Substitutions in a minibinder against a LysR-family regulator

The target is a LysR-family regulatory helix-turn-helix protein from Cupriavidus, possibly a single domain of it.

Target sequence: MDQLAAMQIFTNIVDRGGCVRASEALGIPKSVIFRSIILLESQLGARLICRTTRNVRLTEEGAYYYGMCKRILSAIAEADLSEGQNQA

Starting binder sequence: SLAAFVSNFRDILRYLAKKSPEKARESLEDFLDFVIYIAGGNSPIAEALARRWRRAFEELVEELEEEEEEHQ

Co-folded model of the target and the binder:
Amino acid sequence: MDQLAAMQIFTNIVDRGGCVRASEALGIPKSVIFRSIILLESQLGARLICRTTRNVRLTEEGAYYYGMCKRILSAIAEADLSEGQNQA
Amino acid sequence: SLAAFVSNFRDILRYLAKKSPEKARESLEDFLDFVIYIAGGNSPIAEALARRWRRAFEELVEELEEEEEEHQ
């Protein structure tokens, strides 16, 4: 699974409050989003999102991963902006 | 596996390193800190993996600087 896509999927689930809203925002089928999270947790050997409640709730590991993803995605966006400004 | 998770980061790192080696280094260290954390903090395997990735990153940056000089 593409790491960037995994980061975008995960952060959108958290930011938008669920897989349905993340699916709508990303234009990705809900089944793909669910499978992506299962694969991610399997690779890490750790649960990132608690599934025992109606609302999205992060584990401690999930909160760490979320913060890292937001920082890396921000770095990518800033790098793209600087490059575009220089070329414009 | 954790190794598979780490290997999937390579494309992001290469992309960032081409645009900003400083941002790429910060992102790599943030990512590797998470890898060590998820492995339990004192995992010799995770730390060895982190050292390998730091070395590979320095080689990547040197390679990209040489390419820039060729393209002036």

All structures and all effects of sequence changes described here are computed predictions, not measurements.

The first mutant is F5->M/F9->Y/I12->Y, along the binder's first helix. F5 rests against the target's Q3, L40, L44 and Y65, F9 against M7 and I72, and I12 against Q3, L4 and M7. The modelled interface deteriorates sharply, and the binder can no longer be placed reliably. Reshaping three neighbouring hydrophobic side chains probably spoils their fit, though none can be singled out.

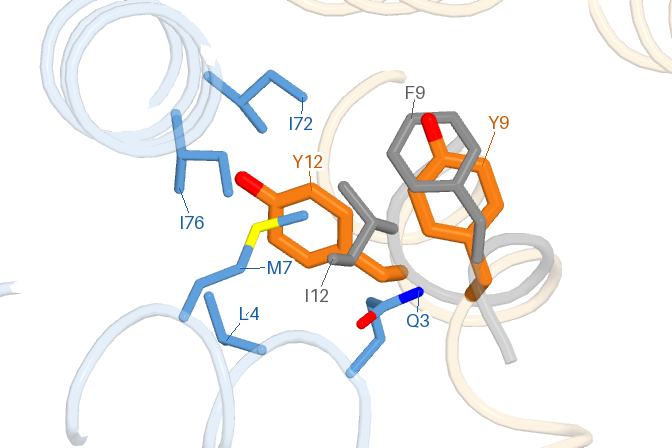
Binder I12->Y and F9->Y laid onto the earlier pose near target Q3, L4, M7 and I72, with old side chains gray, new ones orange and target residues blue. These views use one predicted model apiece and draw its polar contacts as dashes; the text follows the consensus of the predictions, so the two can differ.

Again from the starting design comes F31->I/D33->S/N42->R. In the second helix, F31 touches the target's M68 and D33 grazes Y64, while loop residue N42 has no lasting contact. The combination is predicted to be helpful and becomes the best design so far. I31 reaches the target's I72 as well as M68, and S33 makes a backbone hydrogen bond with Y64; R42 stays free. The branched side chain may suit this hydrophobic patch better than a ring, but its effect is not isolated.

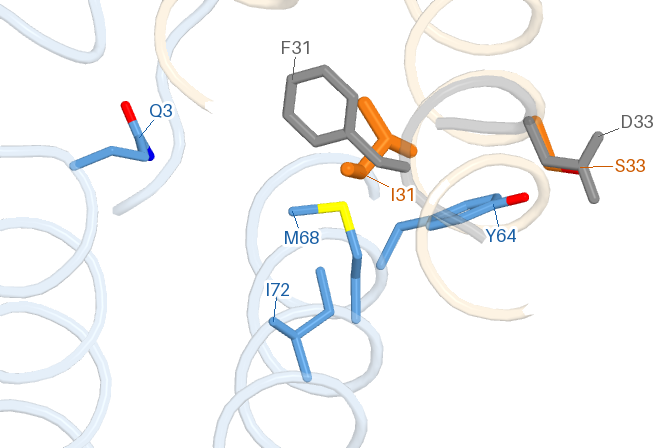
Binder F31->I and D33->S beside target Y64, M68 and I72.

F5->V/S27->K replaces the ring lying against the target's L40, L44 and Y65 and a second-helix serine next to the target's I72. This is predicted to be very harmful. V5 retains only L44, K27 contacts A75 instead of I72, and hydrogen bonds to the target's Q43 disappear. Valine is probably too short to fill the ring's place, and lysine may be awkward in the serine's.

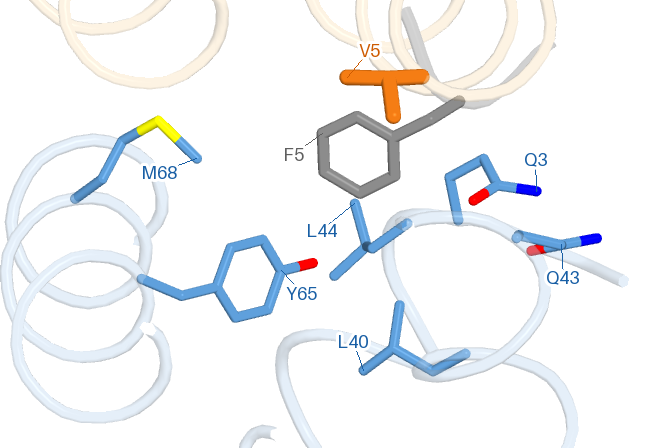
Binder F5->V among target L40, Q43, L44 and Y65.

In F9->S/D30->N/F34->R, the outgoing F9 touches the target's Q3, M7, M68 and I72. On the second helix, D30 touches the target's M68 and forms a salt bridge with R71, and F34 sits among L44, Y64, Y65 and M68. The modelled interface deteriorates badly, leaving no dependable pose. Plausibly it cannot absorb the loss of two rings and a charge pair, with an arginine pushed into nonpolar surroundings.

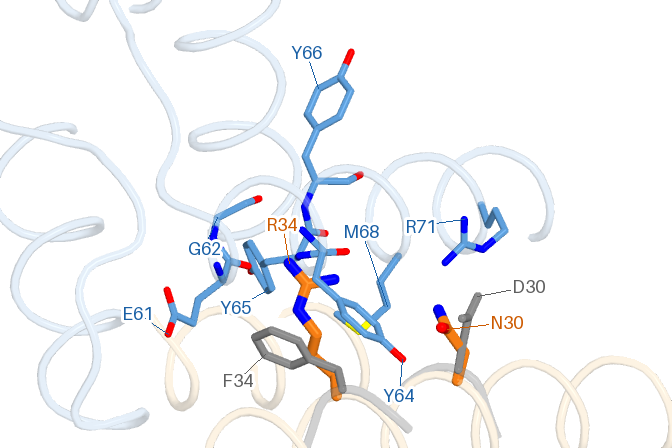
Binder F34->R and D30->N laid onto the earlier pose near target Y64, Y65, M68 and R71.

D30->M/F34->W removes the acid paired with the target's R71 and enlarges the ring beside its Y64 and Y65. The pair is predicted to be strongly harmful. M30 leans on R71 without a salt bridge, while W34 keeps the old neighbours and adds a hydrogen bond to the target's E61 backbone. The missing charge, the indole's bulk or both may outweigh that bond.

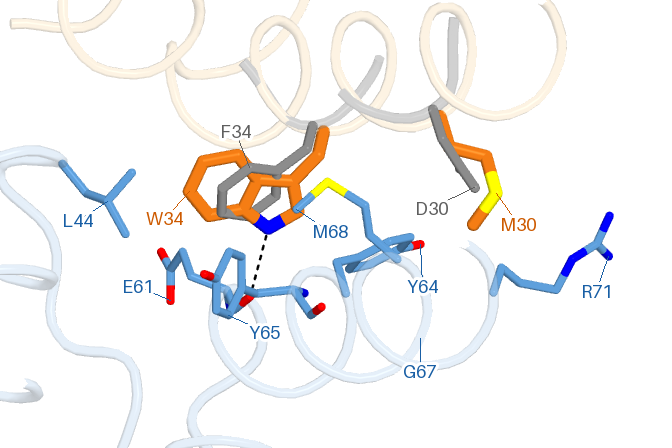
Binder F34->W and D30->M with target E61, Y64, Y65 and R71.

F34->S/Y37->W changes successive turns of the second helix. F34 occupies the target's L44, Y64, Y65 and M68 cluster, and Y37 lies along its E60, E61 and Y64, hydrogen bonding to E60. Here the modelled interface deteriorates greatly, and the binder's position becomes uncertain. Serine likely leaves a hydrophobic gap that a larger ring one turn away cannot fill.

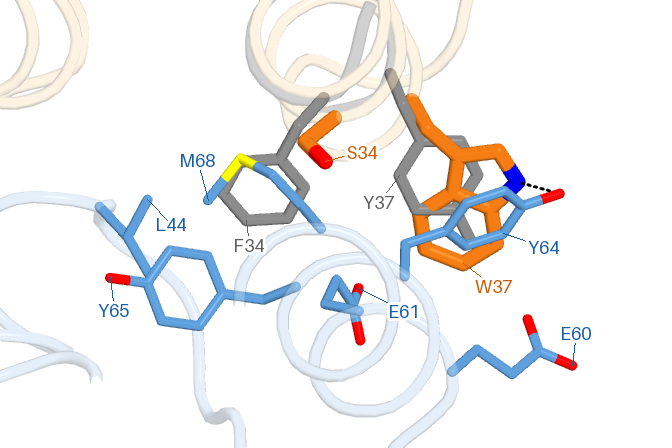
Binder Y37->W and F34->S near target E60, E61, Y64 and Y65.

The next mutant is S7->D/N8->G/F34->V. In the first helix, S7 has no regular partner and N8 touches the target's Q3 and hydrogen bonds to Q43; F34 sits in its hydrophobic cluster. The set is predicted to be harmless, but brings no gain and is not kept. V34 holds the target's Y64 and M68 while losing L44 and Y65, and the binder's L2 and F5 regain backbone hydrogen bonds. A smaller nonpolar residue can evidently serve here, perhaps with compensation from the first helix.

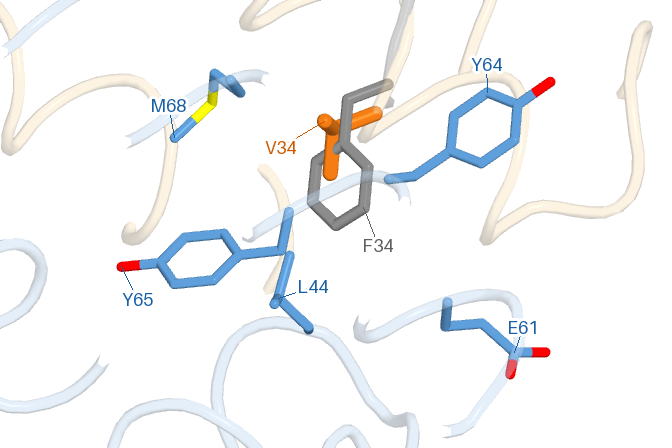
Binder F34->V facing target L44, Y64, Y65 and M68.

S27->L/F34->V pairs the same trimming of the ring with a substitution at the serine beside the target's I72. This time the modelled interface deteriorates. V34 again touches just Y64 and M68, L27 meets R71 and I72, and the binder's K23 loses its salt bridge to the target's E78. Leucine may nudge the second helix, or the valine may carry a cost that the previous mutant offsets.

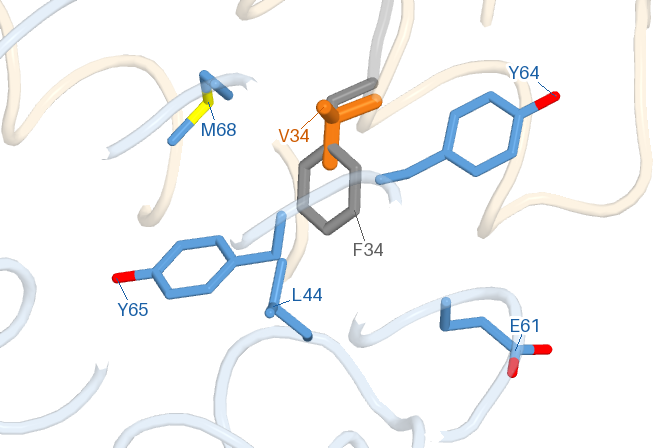
Binder F34->V with target L44, E61, Y64, Y65 and M68.

With F9->Y/I38->V, a hydroxyl is added to the ring touching the target's Q3, M7, M68 and I72, and a second-helix isoleucine against its E61 is shortened. The modelled interface holds about level, and the best design so far stays. Y9 hydrogen bonds to Q3 but leaves M68 and I72, and V38 moves to the target's L44. Tyrosine being tolerated here suggests that the first mutant's trouble involves position 5 or 12.

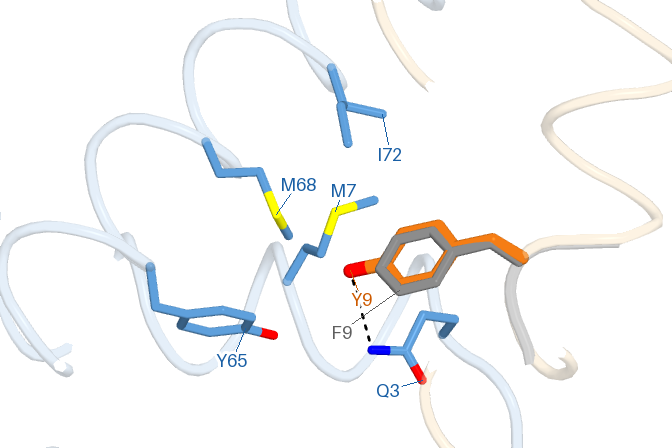
Binder F9->Y near target Q3, M7, M68 and I72.

N8->G/K19->R/E70->A takes away the asparagine contacting the target's Q3 and Q43, a first-helix lysine that touches its A79 and pairs with E83, and a third-helix glutamate with no stable contact. The modelled interface improves, and all three are carried forward. R19 keeps the lysine's partners, G8 only brushes the target's M1 and Q3, and the binder's F5 regains packing and a backbone hydrogen bond with Q3. Both mutants with G8 show that F5 change, so glycine may let the helix settle closer, though the gain cannot be assigned to it alone.

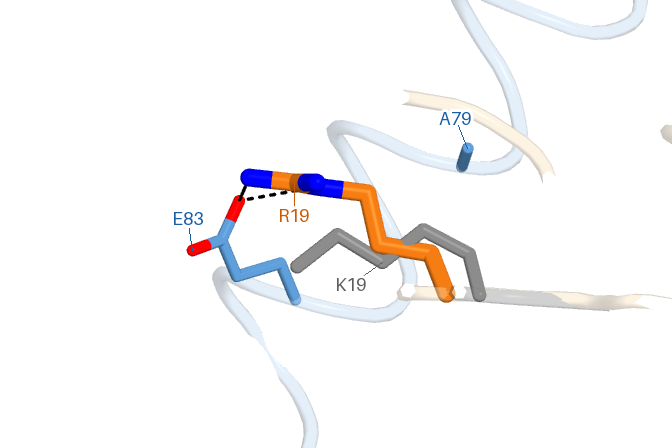
Binder K19->R beside target A79 and E83.

In K18->R/D30->E/E59->R, only D30 starts with steady contacts, to the target's M68 and R71; K18 in the first helix and E59 in the third have none. The substitutions are predicted to be harmless, without advancing the design, and are dropped. E30 keeps the salt bridge and packs against R71 in place of M68, and neither arginine finds a partner. Either acid seems adequate.

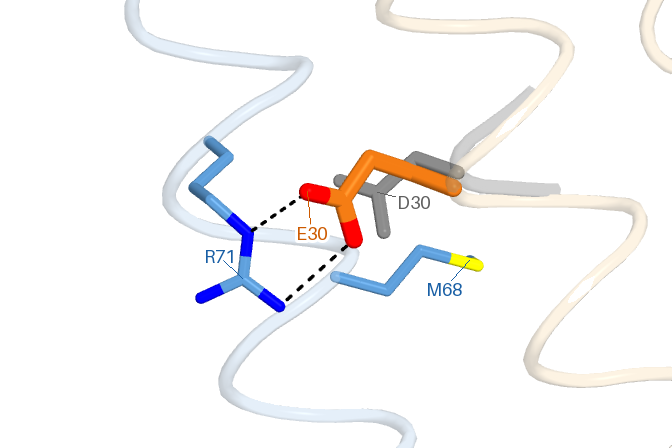
Binder D30->E with target M68 and R71.

D30->E/S43->R alters that same partner of the target's R71, along with a third-helix serine that has no persistent contact. This mutant is predicted to be helpful and is now the best design so far. E30 behaves as before and R43 does not engage the target, but the binder's neighbouring R42 now hydrogen bonds to the backbone of the target's L44. Since E30 brings no gain in the previous mutant, R43 may act indirectly by repositioning the loop.

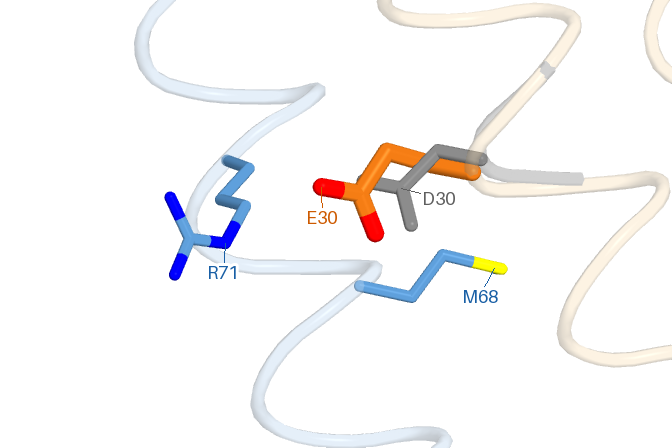
Binder D30->E alongside target M68 and R71.

S1->L/S33->L replaces the N-terminal serine, whose backbone hydrogen bonds to that of the target's Q43, and a serine that skims the target's Y64. The prediction is that this is harmful. L1 keeps the backbone bond and L33 still hardly reaches Y64, so the contacts offer no explanation.

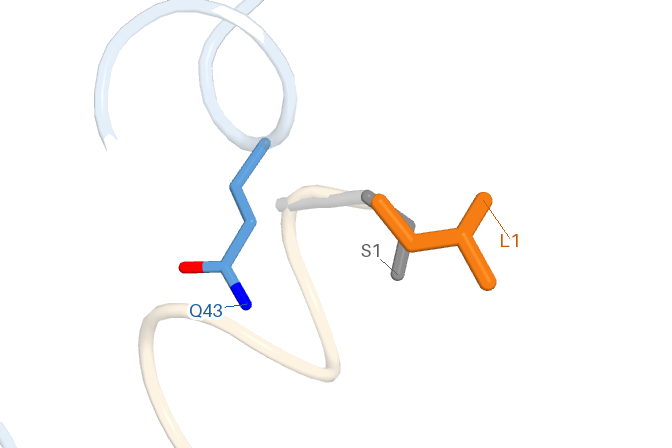
Binder S1->L next to target Q43.

L2->F/F9->R concerns the first helix, where L2 leans on the target's L44 and F9 on its Q3, M7 and M68. The modelled interface deteriorates severely. F2 still meets L44, but R9 trades the ring's packing for hydrogen bonds to the target's Q3 and Y65, and the binder's F5 loses hold of Q3. Those bonds probably cannot pay for putting a charge between methionines.

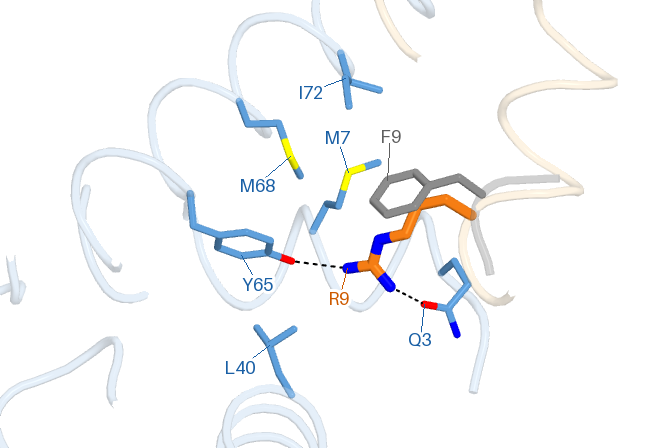
Binder F9->R among target Q3, M7, Y65 and M68.

Also in the first helix is A4->T/I12->V/R19->K. A4 just reaches the target's Q43, I12 contacts its Q3, L4 and I76, and R19 its A79 and E83. The modelled interface is essentially unchanged, and the mutant is not adopted. T4 sits against Q43, V12 retains L4 and I76, and K19 preserves the salt bridge to E83. These conservative swaps appear to keep the chemistry that matters.

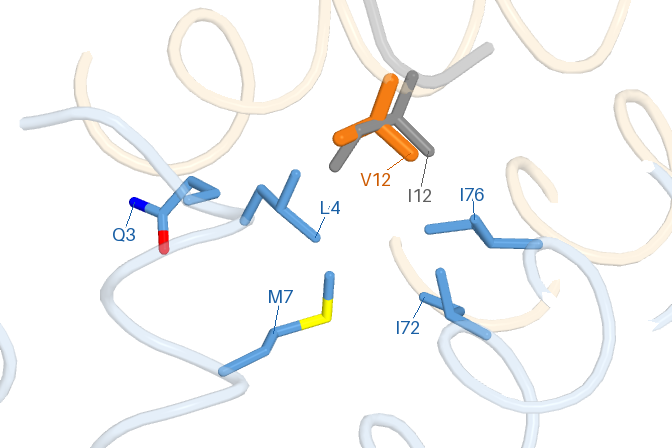
Binder I12->V near target Q3, L4 and I76.

I12->Q/Y15->N/L16->V changes the same isoleucine, a tyrosine hydrogen bonded to the target's D80, and a leucine against its A75 and I76. The trio is predicted to be harmless, though it does not displace the best design so far. Q12 keeps I76, N15 disengages and V16 makes only glancing contact, while the binder's R19 adds a salt bridge to D80 and G8 a backbone hydrogen bond to the target's Q3. These new polar contacts may offset the lost packing.

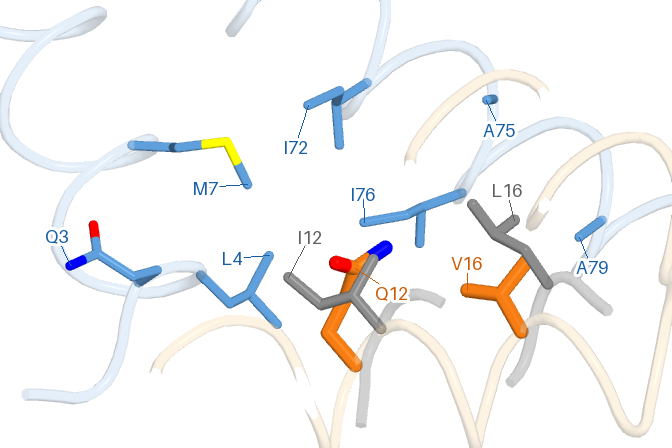
Binder I12->Q and L16->V opposite target L4, A75, I76 and A79.

In S1->N/R19->M/F34->W, the old residues meet the target at the Q43 backbone, at A79 and E83, and at the cluster around Y64 and Y65, respectively. A large deterioration of the modelled interface follows. N1 keeps the backbone bond, M19 touches E83 without a salt bridge, and W34 extends to the target's L48. As in the earlier W34 mutant, extra bulk arrives together with a lost charge pair, and either could be responsible.

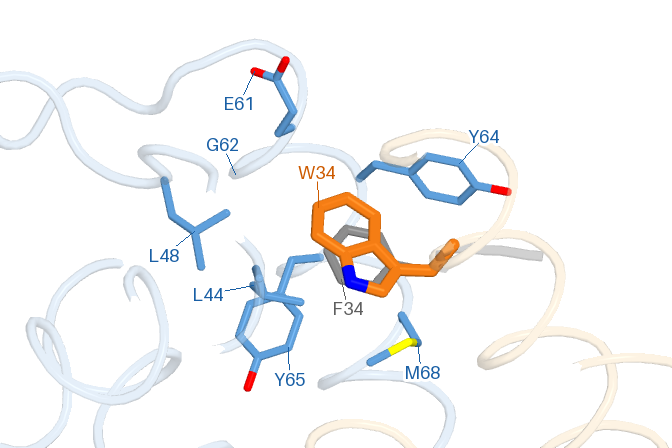
Binder F34->W among target L44, L48, Y64, Y65 and M68.

A4->L/F9->S/S33->I enlarges two residues that graze the target's Q43 and Y64 and removes the ring against its Q3, M7 and M68. It is predicted to be highly harmful. L4 and I33 of the binder remain peripheral, S9 scarcely reaches Q3, and F5 loses its backbone hydrogen bond. The likeliest cause is the space left by the ring, which hydrophobic additions at the rim do not fill.

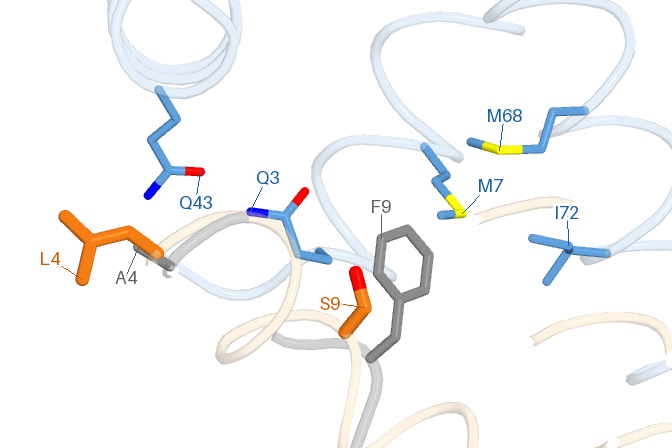
Binder F9->S and A4->L with target Q3, M7, Q43 and M68.

The best design overall carries N8->G/K19->R/D30->E/F31->I/D33->S/N42->R/S43->R/E70->A. Its interface is modelled with confidence and is greatly improved over the start.

Final binder sequence: SLAAFVSGFRDILRYLAKRSPEKARESLEEILSFVIYIAGGRRPIAEALARRWRRAFEELVEELEEEEEAHQ

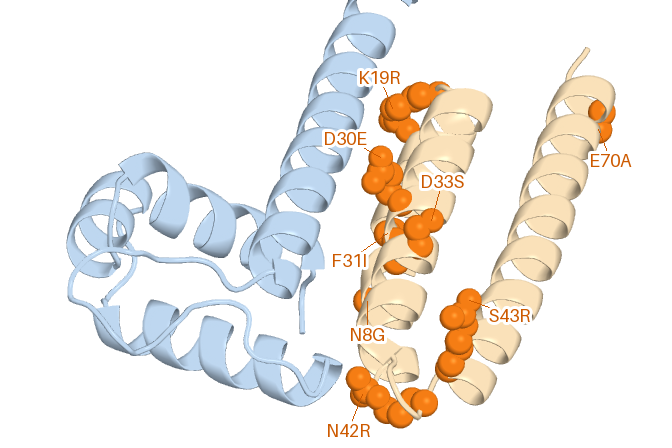
The final complex, with the target pale blue, the binder pale orange and side chains that differ from the start as orange spheres.

The predictions favor a binder whose first two helices present a well-fitted hydrophobic core: F5 against the target's L40, L44 and Y65, F9 against M7 and M68, I31 against I72, and F34 among L44, Y64, Y65 and M68. Because substitutions always come in groups, the preferences at each position are inferences. Position 5 does best with phenylalanine, position 9 with phenylalanine or tyrosine, and position 34 with phenylalanine, valine being tolerated in only one setting.

Around that core, the predictions favor complementary charges: lysine or arginine at binder position 19 for the target's E83, lysine at 23 for E78, and either acid at 30 for R71. Glycine at 8 and arginines at 42 and 43 accompany gains, and positions 12, 15 and 16 can accept smaller or more polar residues. The changes to avoid, as predicted, are serine or arginine at 9 or 34, tryptophan at 34, loss of the ring at 5, bulky replacements for the serines at 27 and 33, and uncharged residues at 19 or 30.